# Nanobody mutants against a Caenogastropoda profilin

Target, profilin from Caenogastropoda (possibly a single domain of the protein): MLELMTWSEIVDNLRTEGNLSMAAIFDLDGEKMAATQGITISKSEVQSLLNSLQIPCTNIYSLYIGGSTVKCMRLDDRTLIGRAPNEVFVAHRSNDVLICAYTPIGNDSSCLGSVKTFALKLNMQAIPGAVATPSLI

Starting nanobody, numbered sequentially along the chain: QVQLVESGGGLVQAGGSLRLSCAASRSTYPIRLMGWYRQAPGKQRELVADIDIGGSTDYADSVKGRFTIARDNAKNTAYLQMNSLKPEDTAVYYCNAWILSEDAVSLWGQGTQVTVSS

Predicted structure:
């Protein structure tokens, strides 16, 4: 007996299962689908994240995200890891959404792994309710 | 497997200096970012300084003008010169490195104690 989950319930599960500080999911136009409390990432900042993923770059660079400057490294065409003074930031593009997460310094690899695993589940539609949650935008 | 080996910590009086080094093994090149974080008892780990492969540096406000980070890319080694040390600089200092792999790998040293006596 499967029940549909809202995007808010899905993002709360990501935060809890990933042991993250905050998490958010945006569509590929940059509109917020859901976020945990404290996320202040703007639409234009999401668009900047998506654009930076399309540009092959091996250098460290800075983006302004959520009211602060984040030192970033592009890992592949879908994945960016960032460092603010007290937090790690991860952005990962699935087929249909951008997933953003914050975690305390020191949890870089576990945060990255949780976000990538979550994206695989969304892409395969393995998470109950994610498939049936229509875009209202 | 890349390993980070820290050295140079110890006990010093206020106003003194220490030089930390962090050597990465030669198994992985390039290391995109090297730096130090510190953690005092009961506090969260915080950035002290980092330096990228091109030599661009970043410092915490609390250490600007007193600490200098440098790296020797040929030796995969970063150095933190800590001058005008204060008791509030007392912490375990951890070397950190970002390397490019199939997943980002954030490697941490074992930590070195720096103690600044008043």
């Amino acid at each position: 007996m499967l029940e549909l989950m809202t995007w808010s319930e899905i993002v709360d599960n990501l935060r809890t299962e990933g042991n993250l500080s905050m998490a958010a999911i945006f569509d590929l136009d940059g509109e917020k689908m859901a976020a945990t409390q404290g996320i202040t990432i703007s639409k234009s900042e999401v668009q900047s994240l998506l654009n930076s993923l399309q540009i092959p770059c091996t250098n460290i660079y800075s983006l302004y995200i959520g009211g602060s400057t984040v030192k970033c490294m592009r890992l592949d065409d879908r994945t960016l890891i960032g460092r603010a003074p007290n937090e790690v930031f991860v952005a990962h593009r699935s087929n249909d959404v951008l997933i953003c997460a914050y975690t305390p310094i020191g949890n870089d690899s576990s945060c990255l792994g949780s976000v990538k695993t979550f994206a695989l589940k969304l892409n395969m539609q393995a998470i109950p309710g994610a498939v049936a949650t229509p875009s209202l935008i | 497997q890349v390993q980070l080996v820290e050295s140079g910590g110890g006990l010093v009086q206020a106003g003194g200096s220490l030089r930390l080094s962090c050597a990465a093994s030669r198994s992985t090149y390039p290391i995109r970012l090297m730096g130090w974080y510190r953690q005092a008892p009961g506090k969260q780990r915080e950035l002290v300084a980092d330096i990228d492969i091109g030599g661009s540096t970043d410092y915490a406000d609390s250490v600007k003008g007193r600490f200098t980070i440098a790296r020797d890319n040929a030796k995969n080694t970063a150095y933190l010169q800590m001058n005008s040390l204060k008791p509030e600089d007392t912490a375990v200092y951890y070397c950190n490195a970002w390397i490019l792999s199939e997943d980002a790998v954030s490697l941490w040293g074992q930590g070195t104690q720096v103690t600044v006596s008043s």

All structures and effects on binding described here came from computational prediction, not from laboratory measurement.

## Leucine 100 to glutamine

Mutating leucine 100 to glutamine in the binder's CDR3 loop raised the ranking. Leucine had rested against Leu75 in a target strand. Glutamine kept that contact and added a hydrogen bond to the Leu75 backbone, which a hydrocarbon side chain cannot make. This polar anchor probably accounted for the gain, although nearby contacts also rearranged, with binder Val105 replacing Ala104 against target Leu75. The mutant became the parent sequence.

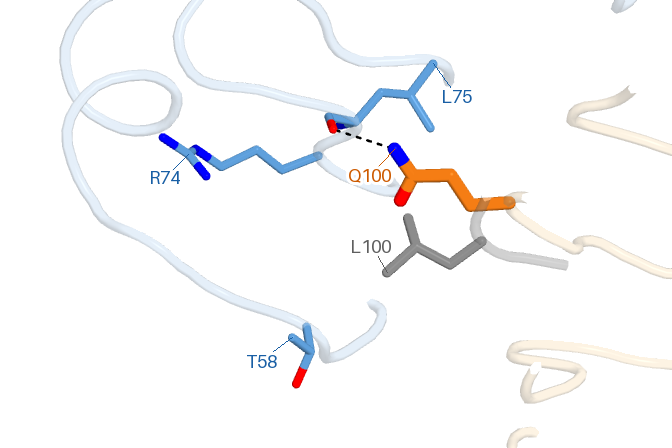
Leucine 100 (old side chain, gray) to glutamine (new side chain, orange), with target Thr58, Arg74 and Leu75 (blue). Only one of the repeated predictions is pictured each time, with dashes for its possible hydrogen bonds; some don't hold up in repeat predictions, and the text doesn't count them.

## Arginine 32 to leucine

The CDR1 mutation arginine 32 to leucine left the ranking essentially unchanged. Arginine had lain against target Thr58, Ile60 and Met73. Leucine lost Thr58 but still covered the hydrophobic Ile60 and Met73, and binder Gln100 gained a hydrogen bond to the backbone of target Arg74. A positive charge therefore seemed dispensable here in this background. The parent sequence was kept.

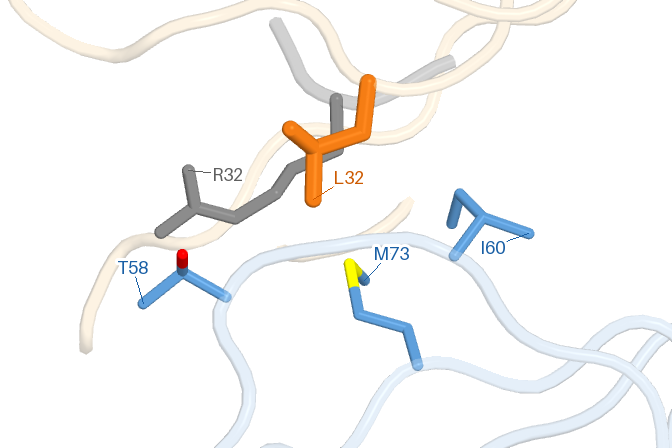
Arginine 32 to leucine, with target Thr58, Ile60 and Met73.

## Threonine 57 to alanine

With threonine 57 changed to alanine in CDR2, the mutant ranked level with the parent sequence. Neither residue made a consistent contact with the target, so trimming the side chain apparently cost nothing and offered nothing. Thr57 was retained.

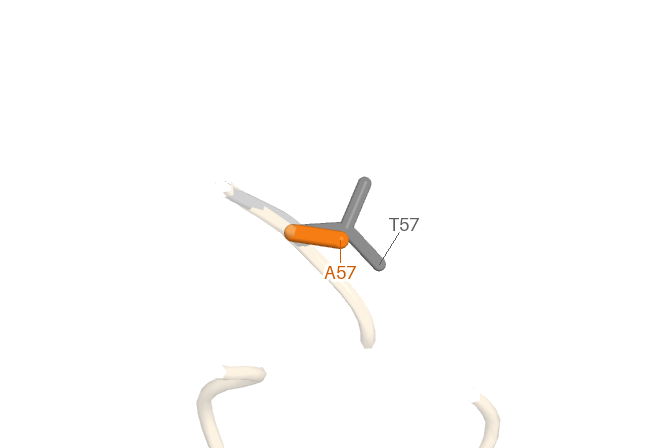
Threonine 57 to alanine, with no target residue near enough to be drawn.

## Serine 106 to histidine

Changing serine 106 to histidine in CDR3 gave a mutant that was expected to be a weaker binder. Like serine, histidine touched and hydrogen-bonded to Asp108 in a target helix. The losses lay elsewhere: binder Gln100 gave up its contact and hydrogen bond with target Leu75, and framework Arg45 left target Ile105. The bulkier ring may have displaced the surrounding binder, and the mutation was dropped.

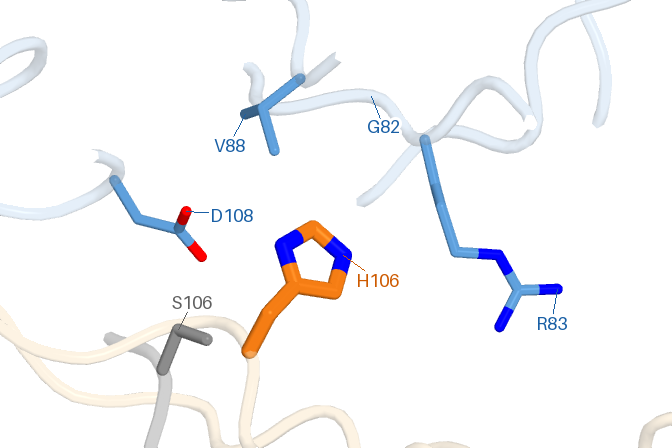
Serine 106 to histidine, with target Gly82, Arg83, Val88 and Asp108.

## Leucine 33 to phenylalanine

Leucine 33 to phenylalanine, in CDR1, ranked far lower than the parent sequence. The ring kept leucine's contacts with target Ile60 and Lys71 and also reached target Arg83, which gained a salt bridge to binder Asp50. However, binder Asp58 lost its salt bridge to target Lys71, Trp98 parted from target Ile60, and Arg45 from target Ile105. Phenylalanine probably crowded its neighbors at a cost greater than the added contacts repaid. Leu33 stayed.

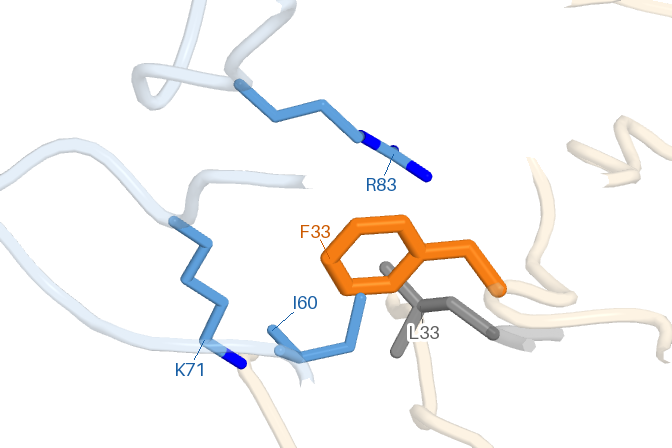
Leucine 33 to phenylalanine, with target Ile60, Lys71 and Arg83.

## Alanine 104 to glycine

The mutant carrying alanine 104 to glycine in CDR3 was expected to be a much stronger binder. Neither residue engaged the target consistently, and the changes appeared around target Arg83. That arginine lost its hydrogen bond to binder Asn96 but gained salt bridges to CDR2 residues Asp50 and Asp58 and a contact with framework Leu47. Glycine permits backbone conformations that are unfavorable for other residues, so it may have let the loop relax and the binder seat more closely. This mutant became the parent sequence.

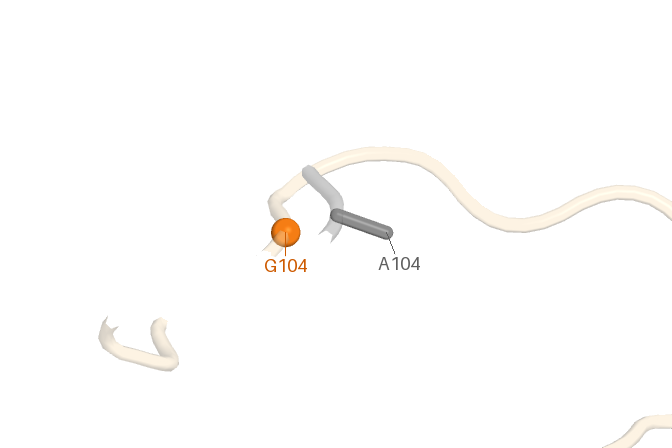
Alanine 104 to glycine, with no target residue within drawing distance.

## Tryptophan 98 to leucine

Replacing CDR3 tryptophan 98 with leucine lowered the ranking sharply. The indole had spread over target Ile60 and the strand residues Lys71, Cys72, Met73, Ile81, Gly82 and Arg83, whereas leucine reached only Met73 and Arg83. The binder moved on the target, and Arg83 lost its contacts with binder Tyr37 and Leu47 and its salt bridge to Asp50, gaining hydrogen bonds to Asn96 and Ser106 instead. A broad, flat ring seemed necessary to fill this surface and hold the orientation. Trp98 was kept.

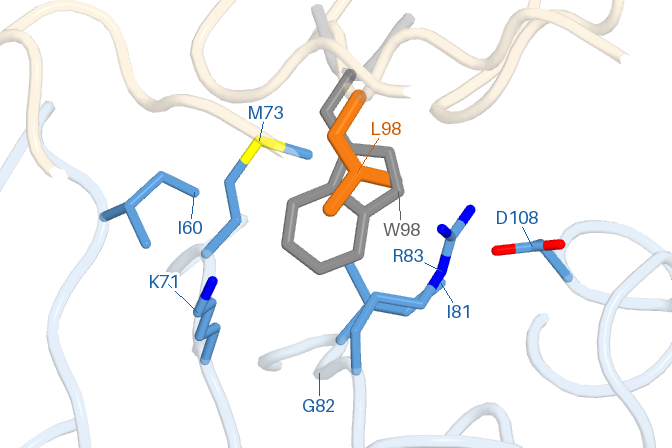
Tryptophan 98 to leucine, with target Ile60, Lys71, Met73, Ile81, Gly82, Arg83 and Asp108.

## Serine 101 to glycine and glutamate 102 to aspartate

Together, serine 101 to glycine and glutamate 102 to aspartate produced a higher-ranking mutant. Neither original CDR3 residue had held a lasting contact with the target. Gly101 now formed a main-chain hydrogen bond with the backbone of target Leu75, while Asp102 only grazed target Asp76. Binder Gln100 also gained a hydrogen bond to the backbone of target Thr58. The loop appeared to fit the target strand better, though the separate contributions were not resolved. Both mutations entered the parent sequence.

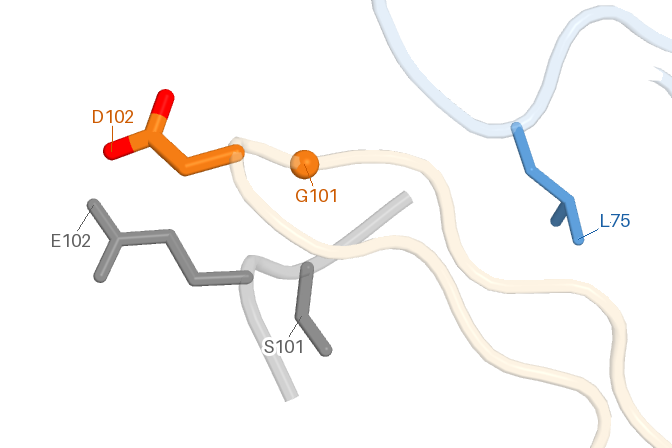
Serine 101 to glycine and glutamate 102 to aspartate, with target Leu75 and the previous binder superimposed on the new pose.

## Arginine 32 to leucine and glycine 104 to leucine

Combining arginine 32 to leucine with glycine 104 to leucine was expected to weaken binding greatly. In the parent sequence, Arg32 now hydrogen-bonded to the side chain and backbone of target Thr58, and the Gly104 backbone bonded to target Asp76 and Lys116. The mutant exchanged these bonds for hydrophobic contacts: Leu32 with target Ile60 and Met73, and Leu104 with target Met73, Leu75 and Ile81. Binder Gln100 also lost its bond to target Thr58.

The earlier tolerance of Leu32 pointed toward position 104 as the cause, but that comparison used a different parent sequence. Neither mutation was adopted.

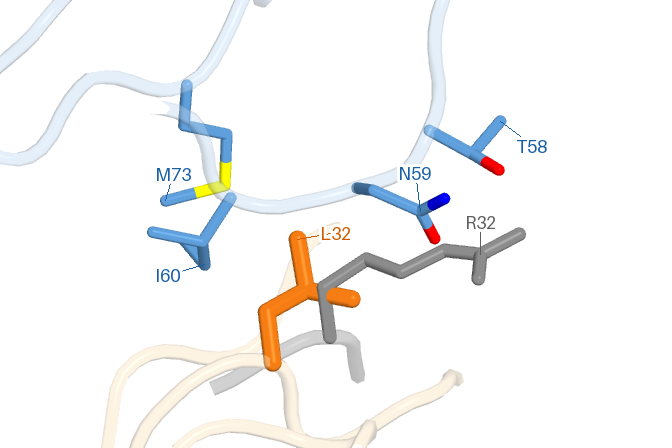
Arginine 32 to leucine, with target Thr58, Asn59, Ile60 and Met73.

## Arginine 32 to asparagine and glycine 104 to alanine

A mutant with both arginine 32 to asparagine and glycine 104 to alanine ranked lower. Asn32 still bonded to the backbone of target Thr58 and touched Ile60 and Met73, but lacked arginine's bond to the Thr58 side chain. Ala104 lost glycine's backbone bonds to target Asp76 and Lys116, while binder Gln100 and Gly101 lost theirs to target Thr58 and Leu75, respectively. This agreed with the earlier preference for glycine at 104, although Asn32 may have contributed. The parent sequence stood.

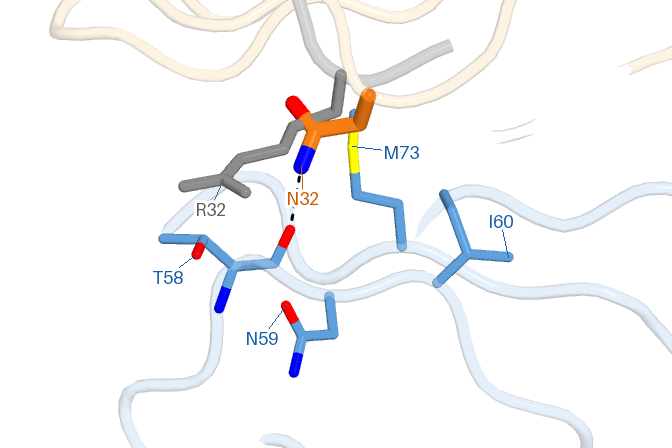
Arginine 32 to asparagine, with target Thr58, Asn59, Ile60 and Met73.

## Serine 106 to phenylalanine

A much weaker binder was expected from serine 106 to phenylalanine. The ring contacted target Ile81, Asp108 and Leu112 but could not reproduce serine's hydrogen bond to Asp108. Binder Gln100 and Gly101 again lost their hydrogen bonds to target Thr58 and Leu75. Because histidine had ranked lower even with the Asp108 bond intact, bulk was the likely shared problem, perhaps compounded here by the missing polar group. Ser106 was retained.

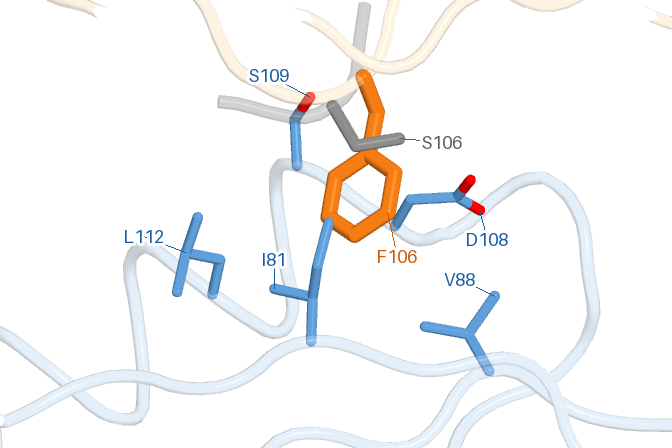
Serine 106 to phenylalanine, with target Ile81, Val88, Asp108, Ser109 and Leu112.

## Arginine 32 to tyrosine and leucine 33 to isoleucine

The paired CDR1 mutations arginine 32 to tyrosine and leucine 33 to isoleucine ranked far below the parent sequence. Tyr32 kept the bond to the backbone of target Thr58, lost the one to its side chain, and lay against target Asn59, Ile60 and Met73. Ile33 pressed on target Ile60, which leucine had only brushed. Meanwhile, binder Asp50 lost its salt bridge to target Lys71, and Leu47 moved from target Arg83 to Pro85 and Asn86. The pair seemed to disturb the charged part of the interface, but neither mutation could be singled out. Both were discarded.

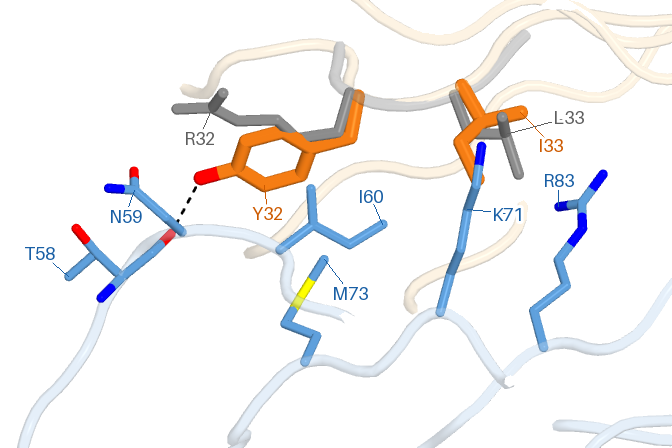
Arginine 32 to tyrosine and leucine 33 to isoleucine, with target Thr58, Asn59, Ile60, Lys71, Met73 and Arg83 and the previous binder superimposed on the new pose.

## Aspartate 50 to arginine

Aspartate 50 to arginine, in CDR2, ranked far lower, and the mutant could not be placed reliably on the target. Aspartate had formed salt bridges with target Lys71 and Arg83. Arginine removed the negative charge that paired with these residues and would presumably have repelled them as well. Asp50 was kept.

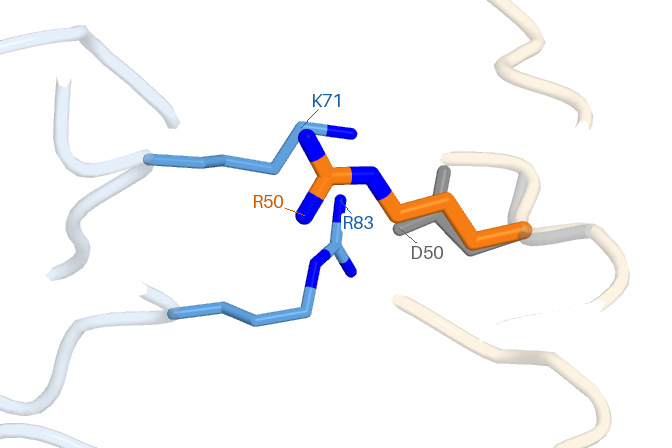
Aspartate 50 to arginine, with the mutant superimposed on the parent sequence's pose beside target Lys71 and Arg83.

## Glutamine 100 to leucine

Reverting glutamine 100 to leucine was expected to make the nanobody a much weaker binder. Glutamine had hydrogen-bonded to the backbones of target Thr58 and Arg74. Leucine touched target Thr58, Met73 and Leu75 but could make neither bond, and neighboring Gly101 lost its bond to target Leu75. As in the first mutant, the amide appeared to secure the loop better than hydrophobic contact alone. Gln100 remained.

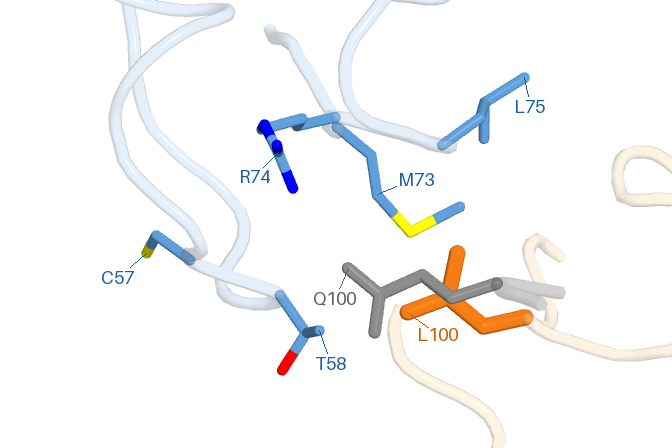
Glutamine 100 to leucine, with target Cys57, Thr58, Met73, Arg74 and Leu75.

## Arginine 32 to lysine

Arginine 32 to lysine made no appreciable difference to the ranking. Lysine preserved the bond to the backbone of target Thr58 and the contacts with Thr58 and Met73, and added Ile60. The bond to the Thr58 side chain was lost, as were those from binder Gln100 to target Thr58 and Gly101 to target Leu75. New contacts by binder Leu33 and Trp98 may have compensated, but these had also appeared in lower-ranking mutants, so the contacts did not fully explain the tolerance. Arg32 was retained.

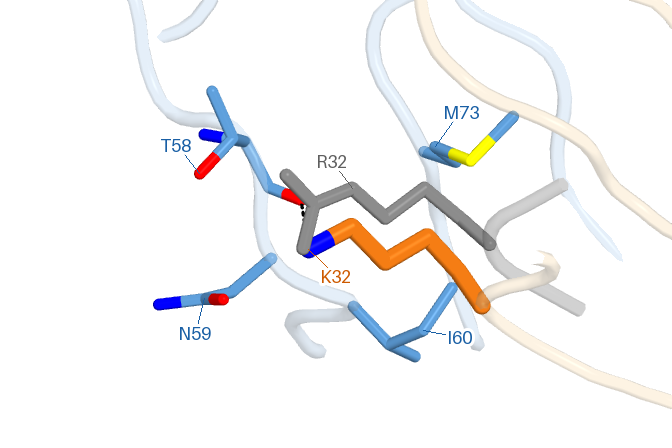
Arginine 32 to lysine, with target Thr58, Asn59, Ile60 and Met73.

## Aspartate 103 to glutamate

The CDR3 mutant aspartate 103 to glutamate ranked alongside the parent sequence. Aspartate had formed a salt bridge with target Lys116 while sitting close to the similarly charged target Asp76. Glutamate made only marginal contact with either, so the lost attraction and the relieved repulsion may have canceled. Binder Arg32 also lost its bond to the side chain of target Thr58. The parent sequence was unchanged.

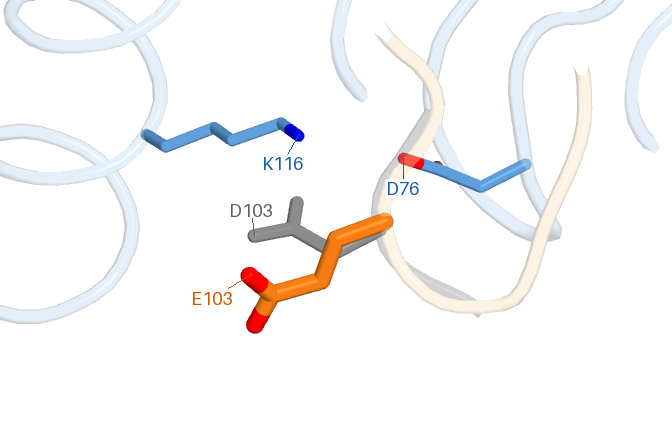
Aspartate 103 to glutamate, with target Asp76 and Lys116.

## Aspartate 50 to tyrosine

Mutating aspartate 50 to tyrosine caused a large fall in ranking and left the binding orientation uncertain. The neutral ring could not replace aspartate's salt bridges to target Lys71 and Arg83. Taken with the arginine mutant, this suggested that the site needed a compact acidic residue, although charge and size were not tested separately. The mutation was not adopted.

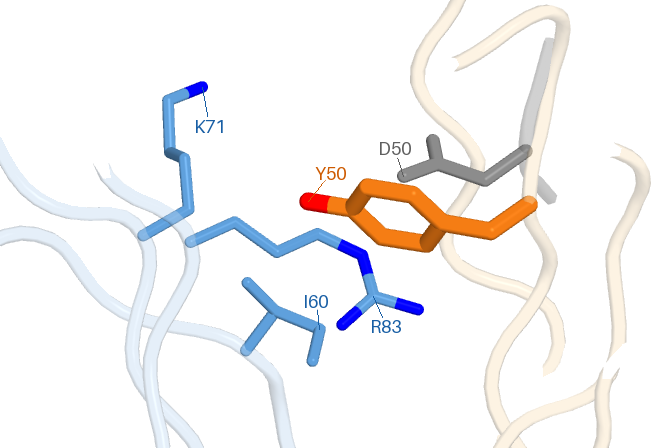
Aspartate 50 to tyrosine, with target Ile60, Lys71 and Arg83.

## Final design and target preferences

The best design carried leucine 100 to glutamine, serine 101 to glycine, glutamate 102 to aspartate and alanine 104 to glycine. It ranked far higher than the starting nanobody, and its interface was predicted with confidence.

Final sequence: QVQLVESGGGLVQAGGSLRLSCAASRSTYPIRLMGWYRQAPGKQRELVADIDIGGSTDYADSVKGRFTIARDNAKNTAYLQMNSLKPEDTAVYYCNAWIQGDDGVSLWGQGTQVTVSS

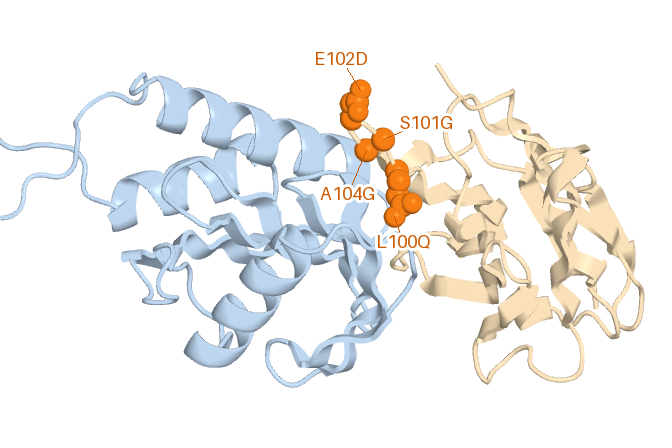
The final complex, with the target in pale blue, the binder in pale orange and the side chains that differ from the start as orange spheres.

The predictions favored a broad aromatic residue, Trp98, over the target surface around Ile60, Met73, Ile81 and Arg83, together with acidic Asp50 and Asp58 facing target Lys71 and Arg83. Framework residues Tyr37, Arg45, Leu47 and Trp108 extended the interface across target Arg83, Ile105, Gly106 and Asp108, though they were never varied.

In CDR3, the predictions favored hydrogen bonding and small residues: Gln100 reaching the backbones of target Thr58 and Arg74, Gly104 allowing main-chain bonds to target Asp76 and Lys116, and Ser106 bonding to target Asp108. Gly101, which bonded to target Leu75, was favored as a pair with Asp102. Binder positions 32, 57 and 103 tolerated the single substitutions tried, without improving.

The predictions disfavored replacing the acid at binder position 50, shrinking Trp98, returning to leucine at 100, adding a side chain at 104, and placing rings at 33 or 106. Extra hydrophobic contact repeatedly failed to help when it came at the expense of the surrounding salt bridges and hydrogen bonds.